Fitting a minibinder to the edge of a sheet in RsmD

The edge of a beta sheet poses a mixed chemical problem. Its backbone groups need hydrogen-bond partners when water is displaced, while the greasy side chains beside them need a cover of matching shape. Here the edge, flanked by helices, belongs to the 16S rRNA (guanine(966)-N(2))-methyltransferase RsmD from unclassified Candidatus Omnitrophota, and its partner is a 65-residue minibinder.

The target sequence, possibly a single domain: MLTITGGQLKGRKINAPKEIRPTQNIVREAVFDIIGHDLTGLKFLDLCAGSGAMGIEALSRGAASVIFVEKEPVCVKMIHQNISPLAEQVNGIYAVFKDDIHVAIKQFSRENARFDIVFLDPPYGREMAKKALKTLEAYDILQPNCMVLIEHPKAEILPDTEGRFLRFRQKKYGKSCLSIYKIES

The starting binder: MEDLKLPVTPLDENGNPVEIKTQKELYKFLSNPNMTGDGEQFKQFLALAKLLEKLKEEEKKRKKQ

Structure prediction before any mutation:
Amino acid sequence: MLTITGGQLKGRKINAPKEIRPTQNIVREAVFDIIGHDLTGLKFLDLCAGSGAMGIEALSRGAASVIFVEKEPVCVKMIHQNISPLAEQVNGIYAVFKDDIHVAIKQFSRENARFDIVFLDPPYGREMAKKALKTLEAYDILQPNCMVLIEHPKAEILPDTEGRFLRFRQKKYGKSCLSIYKIES
Amino acid sequence: MEDLKLPVTPLDENGNPVEIKTQKELYKFLSNPNMTGDGEQFKQFLALAKLLEKLKEEEKKRKKQ
Repeated sequence: MLTITGGQLKGRKINAPKEIRPTQNIVREAVFDIIGHDLTGLKFLDLCAGSGAMGIEALSRGAASVIFVEKEPVCVKMIHQNISPLAEQVNGIYAVFKDDIHVAIKQFSRENARFDIVFLDPPYGREMAKKALKTLEAYDILQPNCMVLIEHPKAEILPDTEGRFLRFRQKKYGKSCLSIYKIES
Repeated sequence: MEDLKLPVTPLDENGNPVEIKTQKELYKFLSNPNMTGDGEQFKQFLALAKLLEKLKEEEKKRKKQ
């Protein structure tokens, strides 16, 4: 069982499908220790959103908007089920984009959508995190000073740089890592 | 898209037109928990979210005078 760890929804419970790996509370807390606990005015992008726990946490902490990107129907349904009873208790807007993250990023670029924080927790294997980082670098969807946070297995080595992305921090949690990138100005 | 102004008449999740006349109504429409898009519906969401952001900035400028 997942629990919102801070903000307006602190203590509220999040359900996850049996088939997905839930993001541990410690990793979710670490993300907000890095990006801040008050996201007022910020636009948050939750790529490979799963149950939506990360994006819902961002809404709880005041994000102005959260977009969840998820292609698996069971996960899309779970995101809606988790958000529906909480919707009137948050001040941000949100939507679920049901598609592959690469398709979504391209569409966001075409629509001139810009994000302040991007979180990515792709399925493990097949270099999914590295491919997603390359797509994020190739398409213009990031605000100045945007942070890109990627949860990936320790065995998947992400680069120190990818185009204009510079990794400025990495934290390790058991068998996984959280890598944090900024755009070099 | 950058020329959007209230009122607007977007389609809801059932395909029915909804007239939105105020910033408060726009915010409530964009906070709909059943909004799922993979094309034109999501394009609509992005355009209306930009309109809301624009309206909030205009309101801030008026209050600082």

The binder lays a short strand against target V96 and K98. Its first helix meets target I93, the following loop reaches H80, and its second helix covers a patch around I67, F97 and F108. All structures and outcomes here are computed and await experimental confirmation. Each step mutates the best design so far, called the parent.

Step 1 is G37L. Provided it is present, the binder's predicted hold tightens greatly. The glycine in the binder's strand offers only backbone hydrogen bonds to target V96 and K98. Leucine keeps these and adds a side chain against A95 and F97, probably burying greasy surface beside the paired strands. The mutation is carried forward.

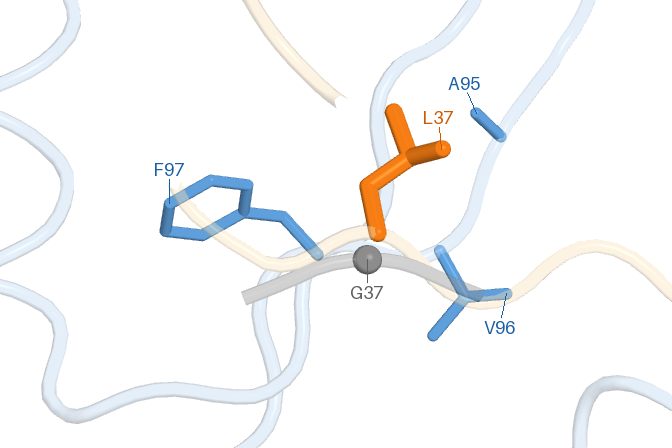
G37L beside target A95, V96 and F97, with the old residue gray, the new one orange and the target's residues blue. In every panel, a dashed line is a polar contact in that particular model; only those that persist from model to model count as bonds in the text.

Step 2 combines Y27H and L30I in the first helix. Owing to the pair, the modelled complex strengthens. Histidine stays against target N91 and I93, with a hydrogen bond to the backbone of G92 in place of tyrosine's to V90. Isoleucine still touches I93 but lacks leucine's backbone bond to Y94. Neither can take sole credit, and both enter the parent.

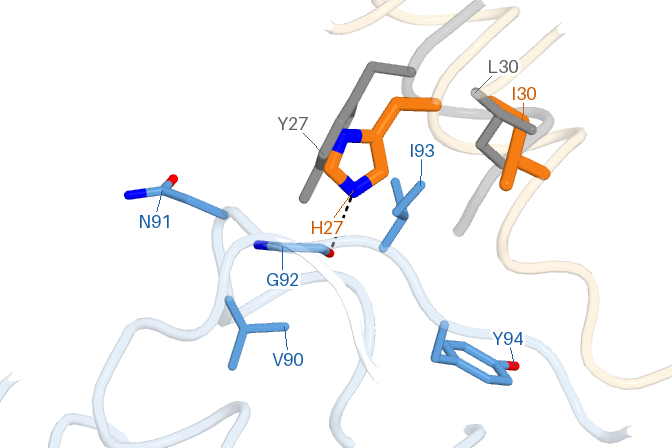
Y27H and L30I along target V90, N91, G92, I93 and Y94.

In step 3, swap in I30L and G39R, and the design ends up a stronger binder in the prediction. Leucine regains the backbone bond to target Y94. In the second helix, arginine rests against target Q107, replacing glycine's backbone hydrogen bond. Either mutation could be responsible, and both are kept.

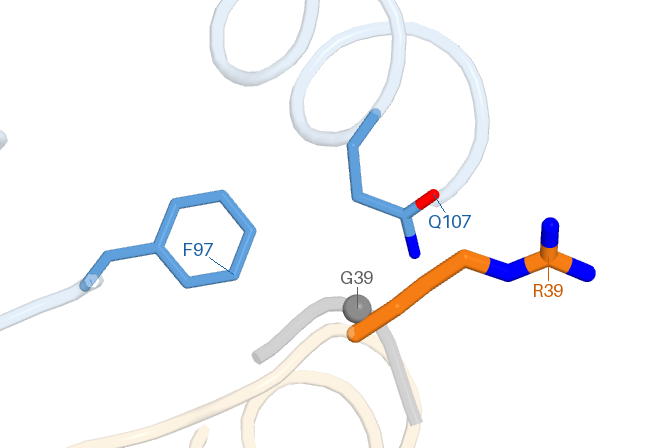
G39R near target F97 and Q107.

If S31T and D38Y are made, as in step 4, binding is likely to be far poorer. Both sit in loops. Threonine adds contact with target I93 but loses serine's hydrogen bond to the G92 backbone, and binder P33 leaves target I83 and A87. Tyrosine leans on K98, where aspartate only grazes F97. A shifted loop may be the cost, and the parent stays.

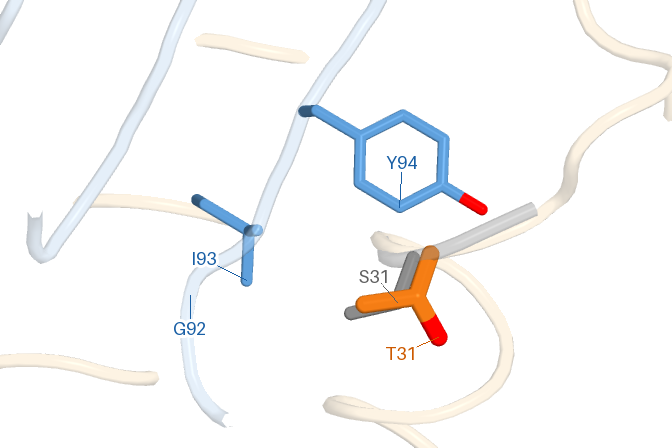
S31T beside target G92, I93 and Y94.

Step 5 brings S31K and F42M, and with both present the predicted grip holds about steady. Lysine keeps the backbone bond to target Y94 and reaches the backbones of A87 and V90, perhaps making up for serine's bond to G92. Methionine, in the second helix, stays on target F97 and F108 while trading E111 and A113 for I67. Neither is carried forward.

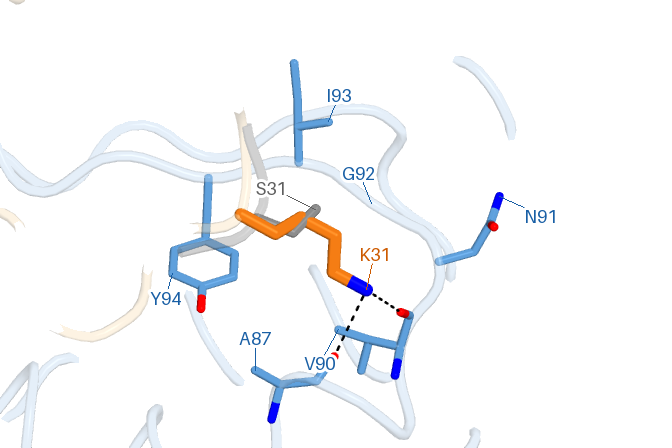
S31K with target A87 and the stretch from V90 to Y94.

Owing to M35H and A49G, the computed complex weakens sharply in step 6. Before and after, binder position 35 only brushes target H80 and V96, and position 49 hardly meets I93. The damage may be indirect: glycine tends to destabilize helices, and binder L37 loses both its contact with target F97 and its backbone bond to K98. The pair is dropped.

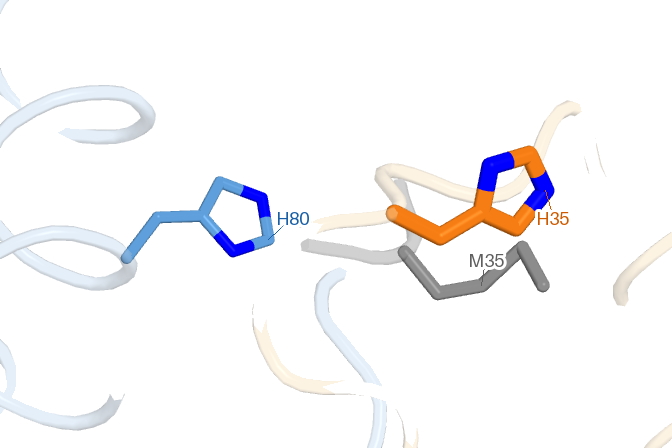
M35H near target H80.

Swap in K43T and F45V for step 7, and the binder is predicted to end up far weaker. In the parent's second helix, K43 lies against target E111, and F45 spans I67, I93, Y94 and A95. The variant cannot be placed reliably, so its contacts are unknown, but valine is plausibly too small to replace that ring. The parent stands.

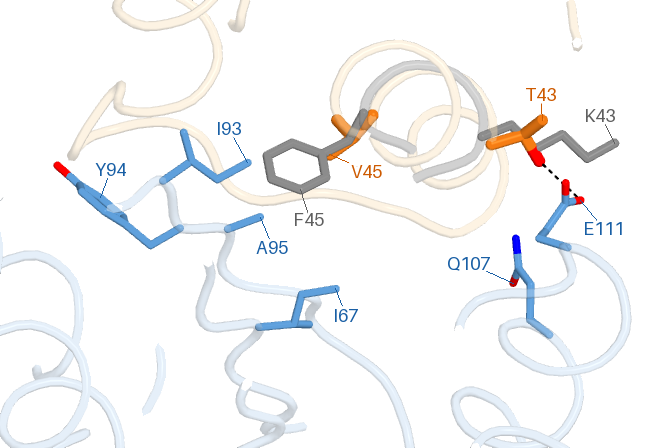
F45V and K43T with target I67, I93, Y94, A95, Q107 and E111.

If step 8's L30F and S31T are made, binding is expected to be much poorer. Phenylalanine touches target I93 without leucine's backbone bond to Y94. Threonine again lacks the bond to G92, and binder P33 again leaves target I83 and A87. The echo of step 4 suggests that a branched residue suits position 31 badly, though S31T is never tested alone. Both are discarded.

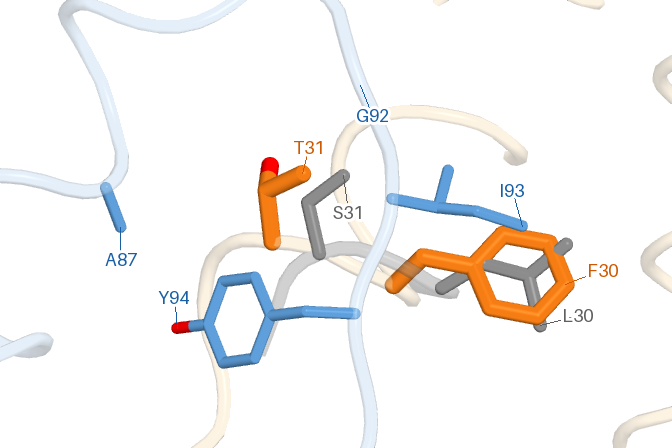
S31T and L30F beside target A87, G92, I93 and Y94.

Step 9 pairs L30F with P33H, and the modelled hold loosens greatly. Proline nestles against target I83, S84 and A87 and bonds through its backbone to H80, whereas histidine finds no lasting contact. Binder positions 30 and 31 also lose their bonds to target Y94, so proline's rigid ring may help organize the whole loop. The parent is unchanged.

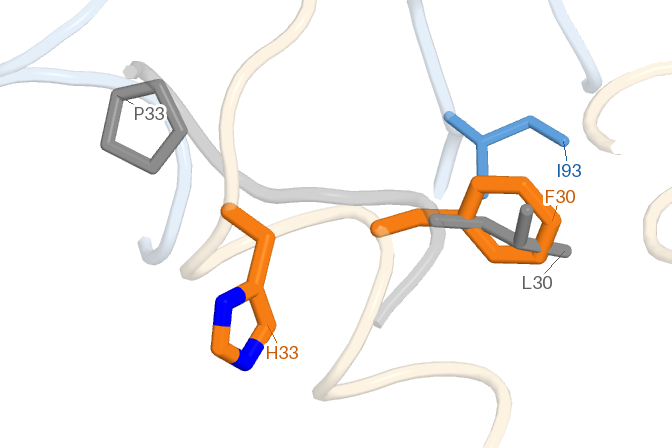
P33H and L30F with target I93, the old binder overlaid on the new pose.

With L37Y in step 10, the complex is predicted to stay about as stable as before. Tyrosine preserves the backbone bonds to target V96 and K98 and the contact with A95, but gives up F97. Covering A95 while keeping the strands paired may be enough here. Leucine remains in the parent.

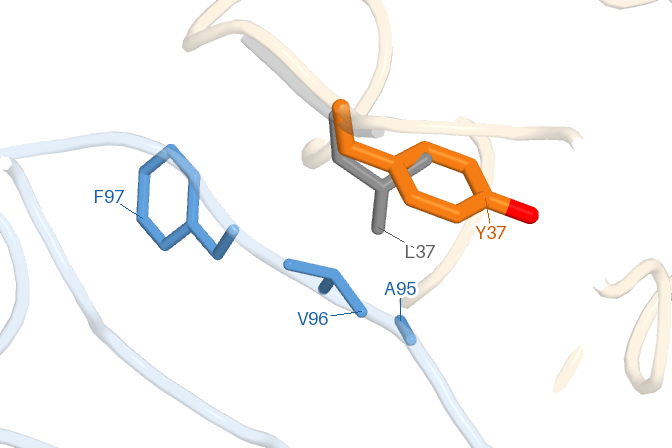
L37Y beside target A95, V96 and F97.

Step 11 swaps in M35Q and D38V, leaving a far weaker predicted binder. Glutamine, like methionine, only skims target H80 and V96, and valine is about as marginal near F97 as aspartate. Binder P33 loses target I83 and binder F42 loses A113, but the contacts do not readily explain so large a drop. Neither mutation is kept.

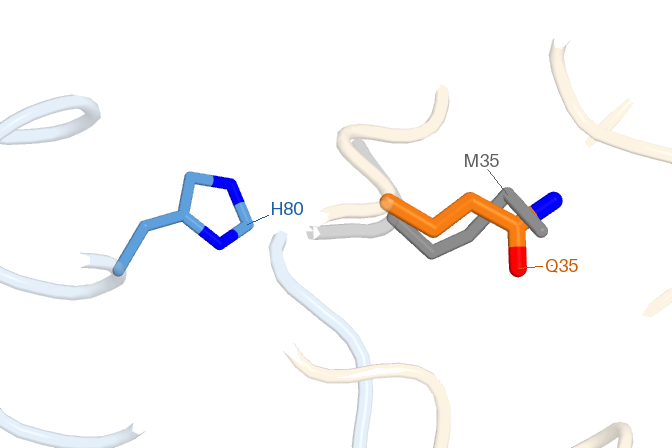
M35Q near target H80.

If L30E and F42V are made, in step 12, binding is likely to be far poorer. The parent's L30 covers target I93, while F42 reaches F97, F108, E111 and A113. No dependable arrangement emerges for the variant. A charge beside greasy I93 and a short side chain on the aromatic patch could each hurt, and both are set aside.

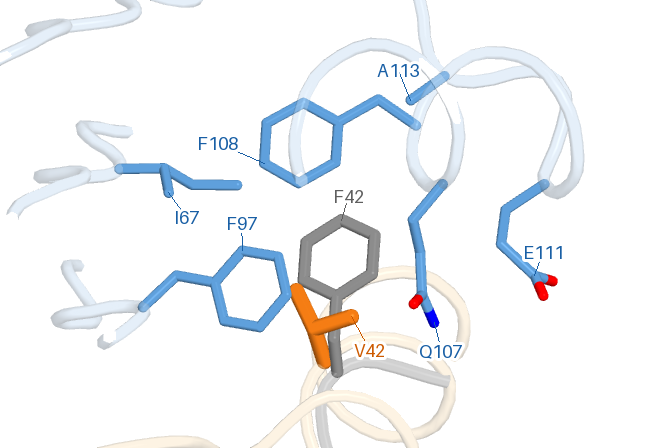
F42V with target I67, F97, Q107, F108, E111 and A113.

Step 13 is L46I, and with it present the computed grip is little changed. Leucine in the second helix touches target E111 and A113, while isoleucine keeps only A113. Binder K50 gains a hydrogen bond to the E111 backbone, which may compensate. The parent keeps leucine.

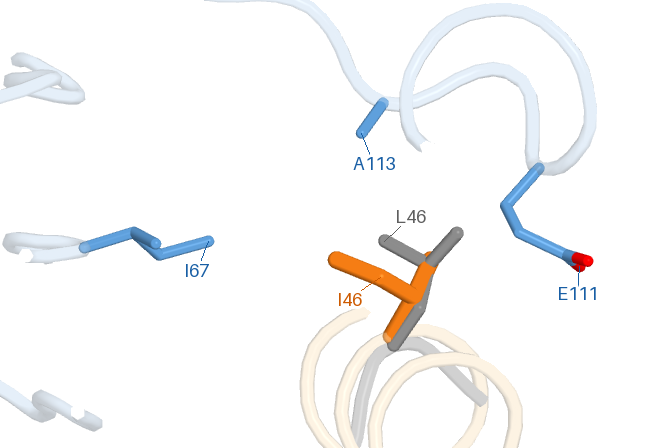
L46I near target I67, E111 and A113.

With F42M alone, in step 14, the modelled complex stays about as strong as the parent's. As in step 5, methionine keeps target F97 and F108, gains I67 and gives up E111 and A113. A long, flexible hydrophobic chain apparently can stand in for the ring, but it is not adopted.

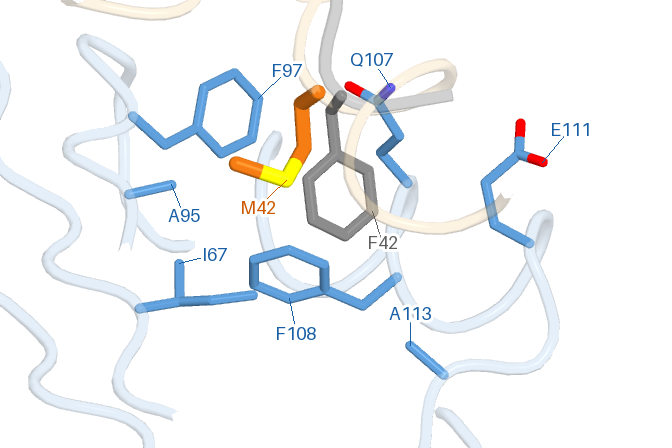
F42M among target I67, A95, F97, Q107, F108, E111 and A113.

Swap in P33S and K50H at step 15, and the binder is expected to end up much weaker. Serine makes a backbone bond to target Y94 but abandons proline's contacts with H80, I83, S84 and A87. Lysine only grazes target E111 and N112, and histidine has no consistent partner. Losing proline seems the likelier cause, though the pair cannot prove it. The parent stays.

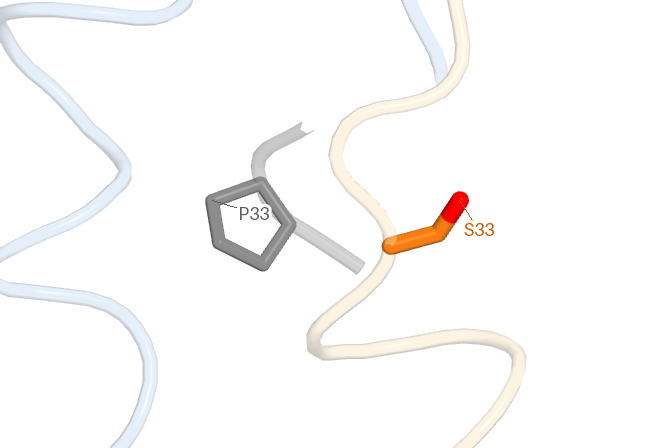
P33S, with the old binder overlaid on the new pose.

If L30I and T36I are made, in step 16, binding is likely to be far poorer. In the binder's strand, isoleucine stays on target K98 and gains V76, but cannot supply threonine's hydrogen bond to H80. Binder positions 30 and 31 also lose their backbone bonds to target Y94. The added greasy contact probably fails to repay these losses, and the pair is dropped.

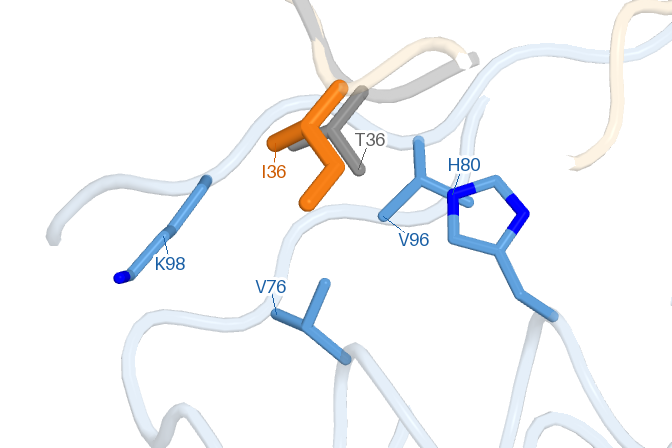
T36I beside target V76, H80, V96 and K98.

The best design of the series is the one from step 3. It carries Y27H, G37L and G39R, and is predicted to bind far better than the start.

Its sequence: MEDLKLPVTPLDENGNPVEIKTQKELHKFLSNPNMTLDREQFKQFLALAKLLEKLKEEEKKRKKQ

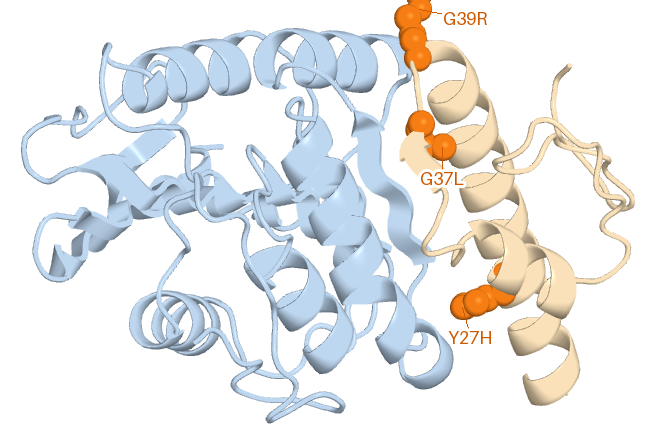
The whole final complex, with the target pale blue, the binder pale orange and side chains that differ from the start as orange spheres.

The predictions favor a binder that pairs with the target's exposed backbone and covers the greasy surface next to it. The clearest case is binder position 37, which bonds to target V96 and K98 and does far better with leucine than glycine, with tyrosine comparable to leucine. The second helix appears to want substantial hydrophobic side chains: phenylalanine or methionine at 42, phenylalanine at 45, and leucine or isoleucine at 46. Paired mutations, which are weaker evidence, support that choice at 45, along with leucine at 30, serine or lysine at 31 for bonding to the target's backbone, proline at 33 against its helix, and threonine at 36 facing H80. Binder H27 and R39 belong to favored pairs, but their separate worth is unknown.

The same paired evidence argues against valine at binder positions 42 and 45, phenylalanine or glutamate at 30, threonine at 31, and replacing P33 or T36. Positions 35, 38 and 49 also deserve caution, since they hardly meet the target, yet every variant that alters one is predicted to bind far worse.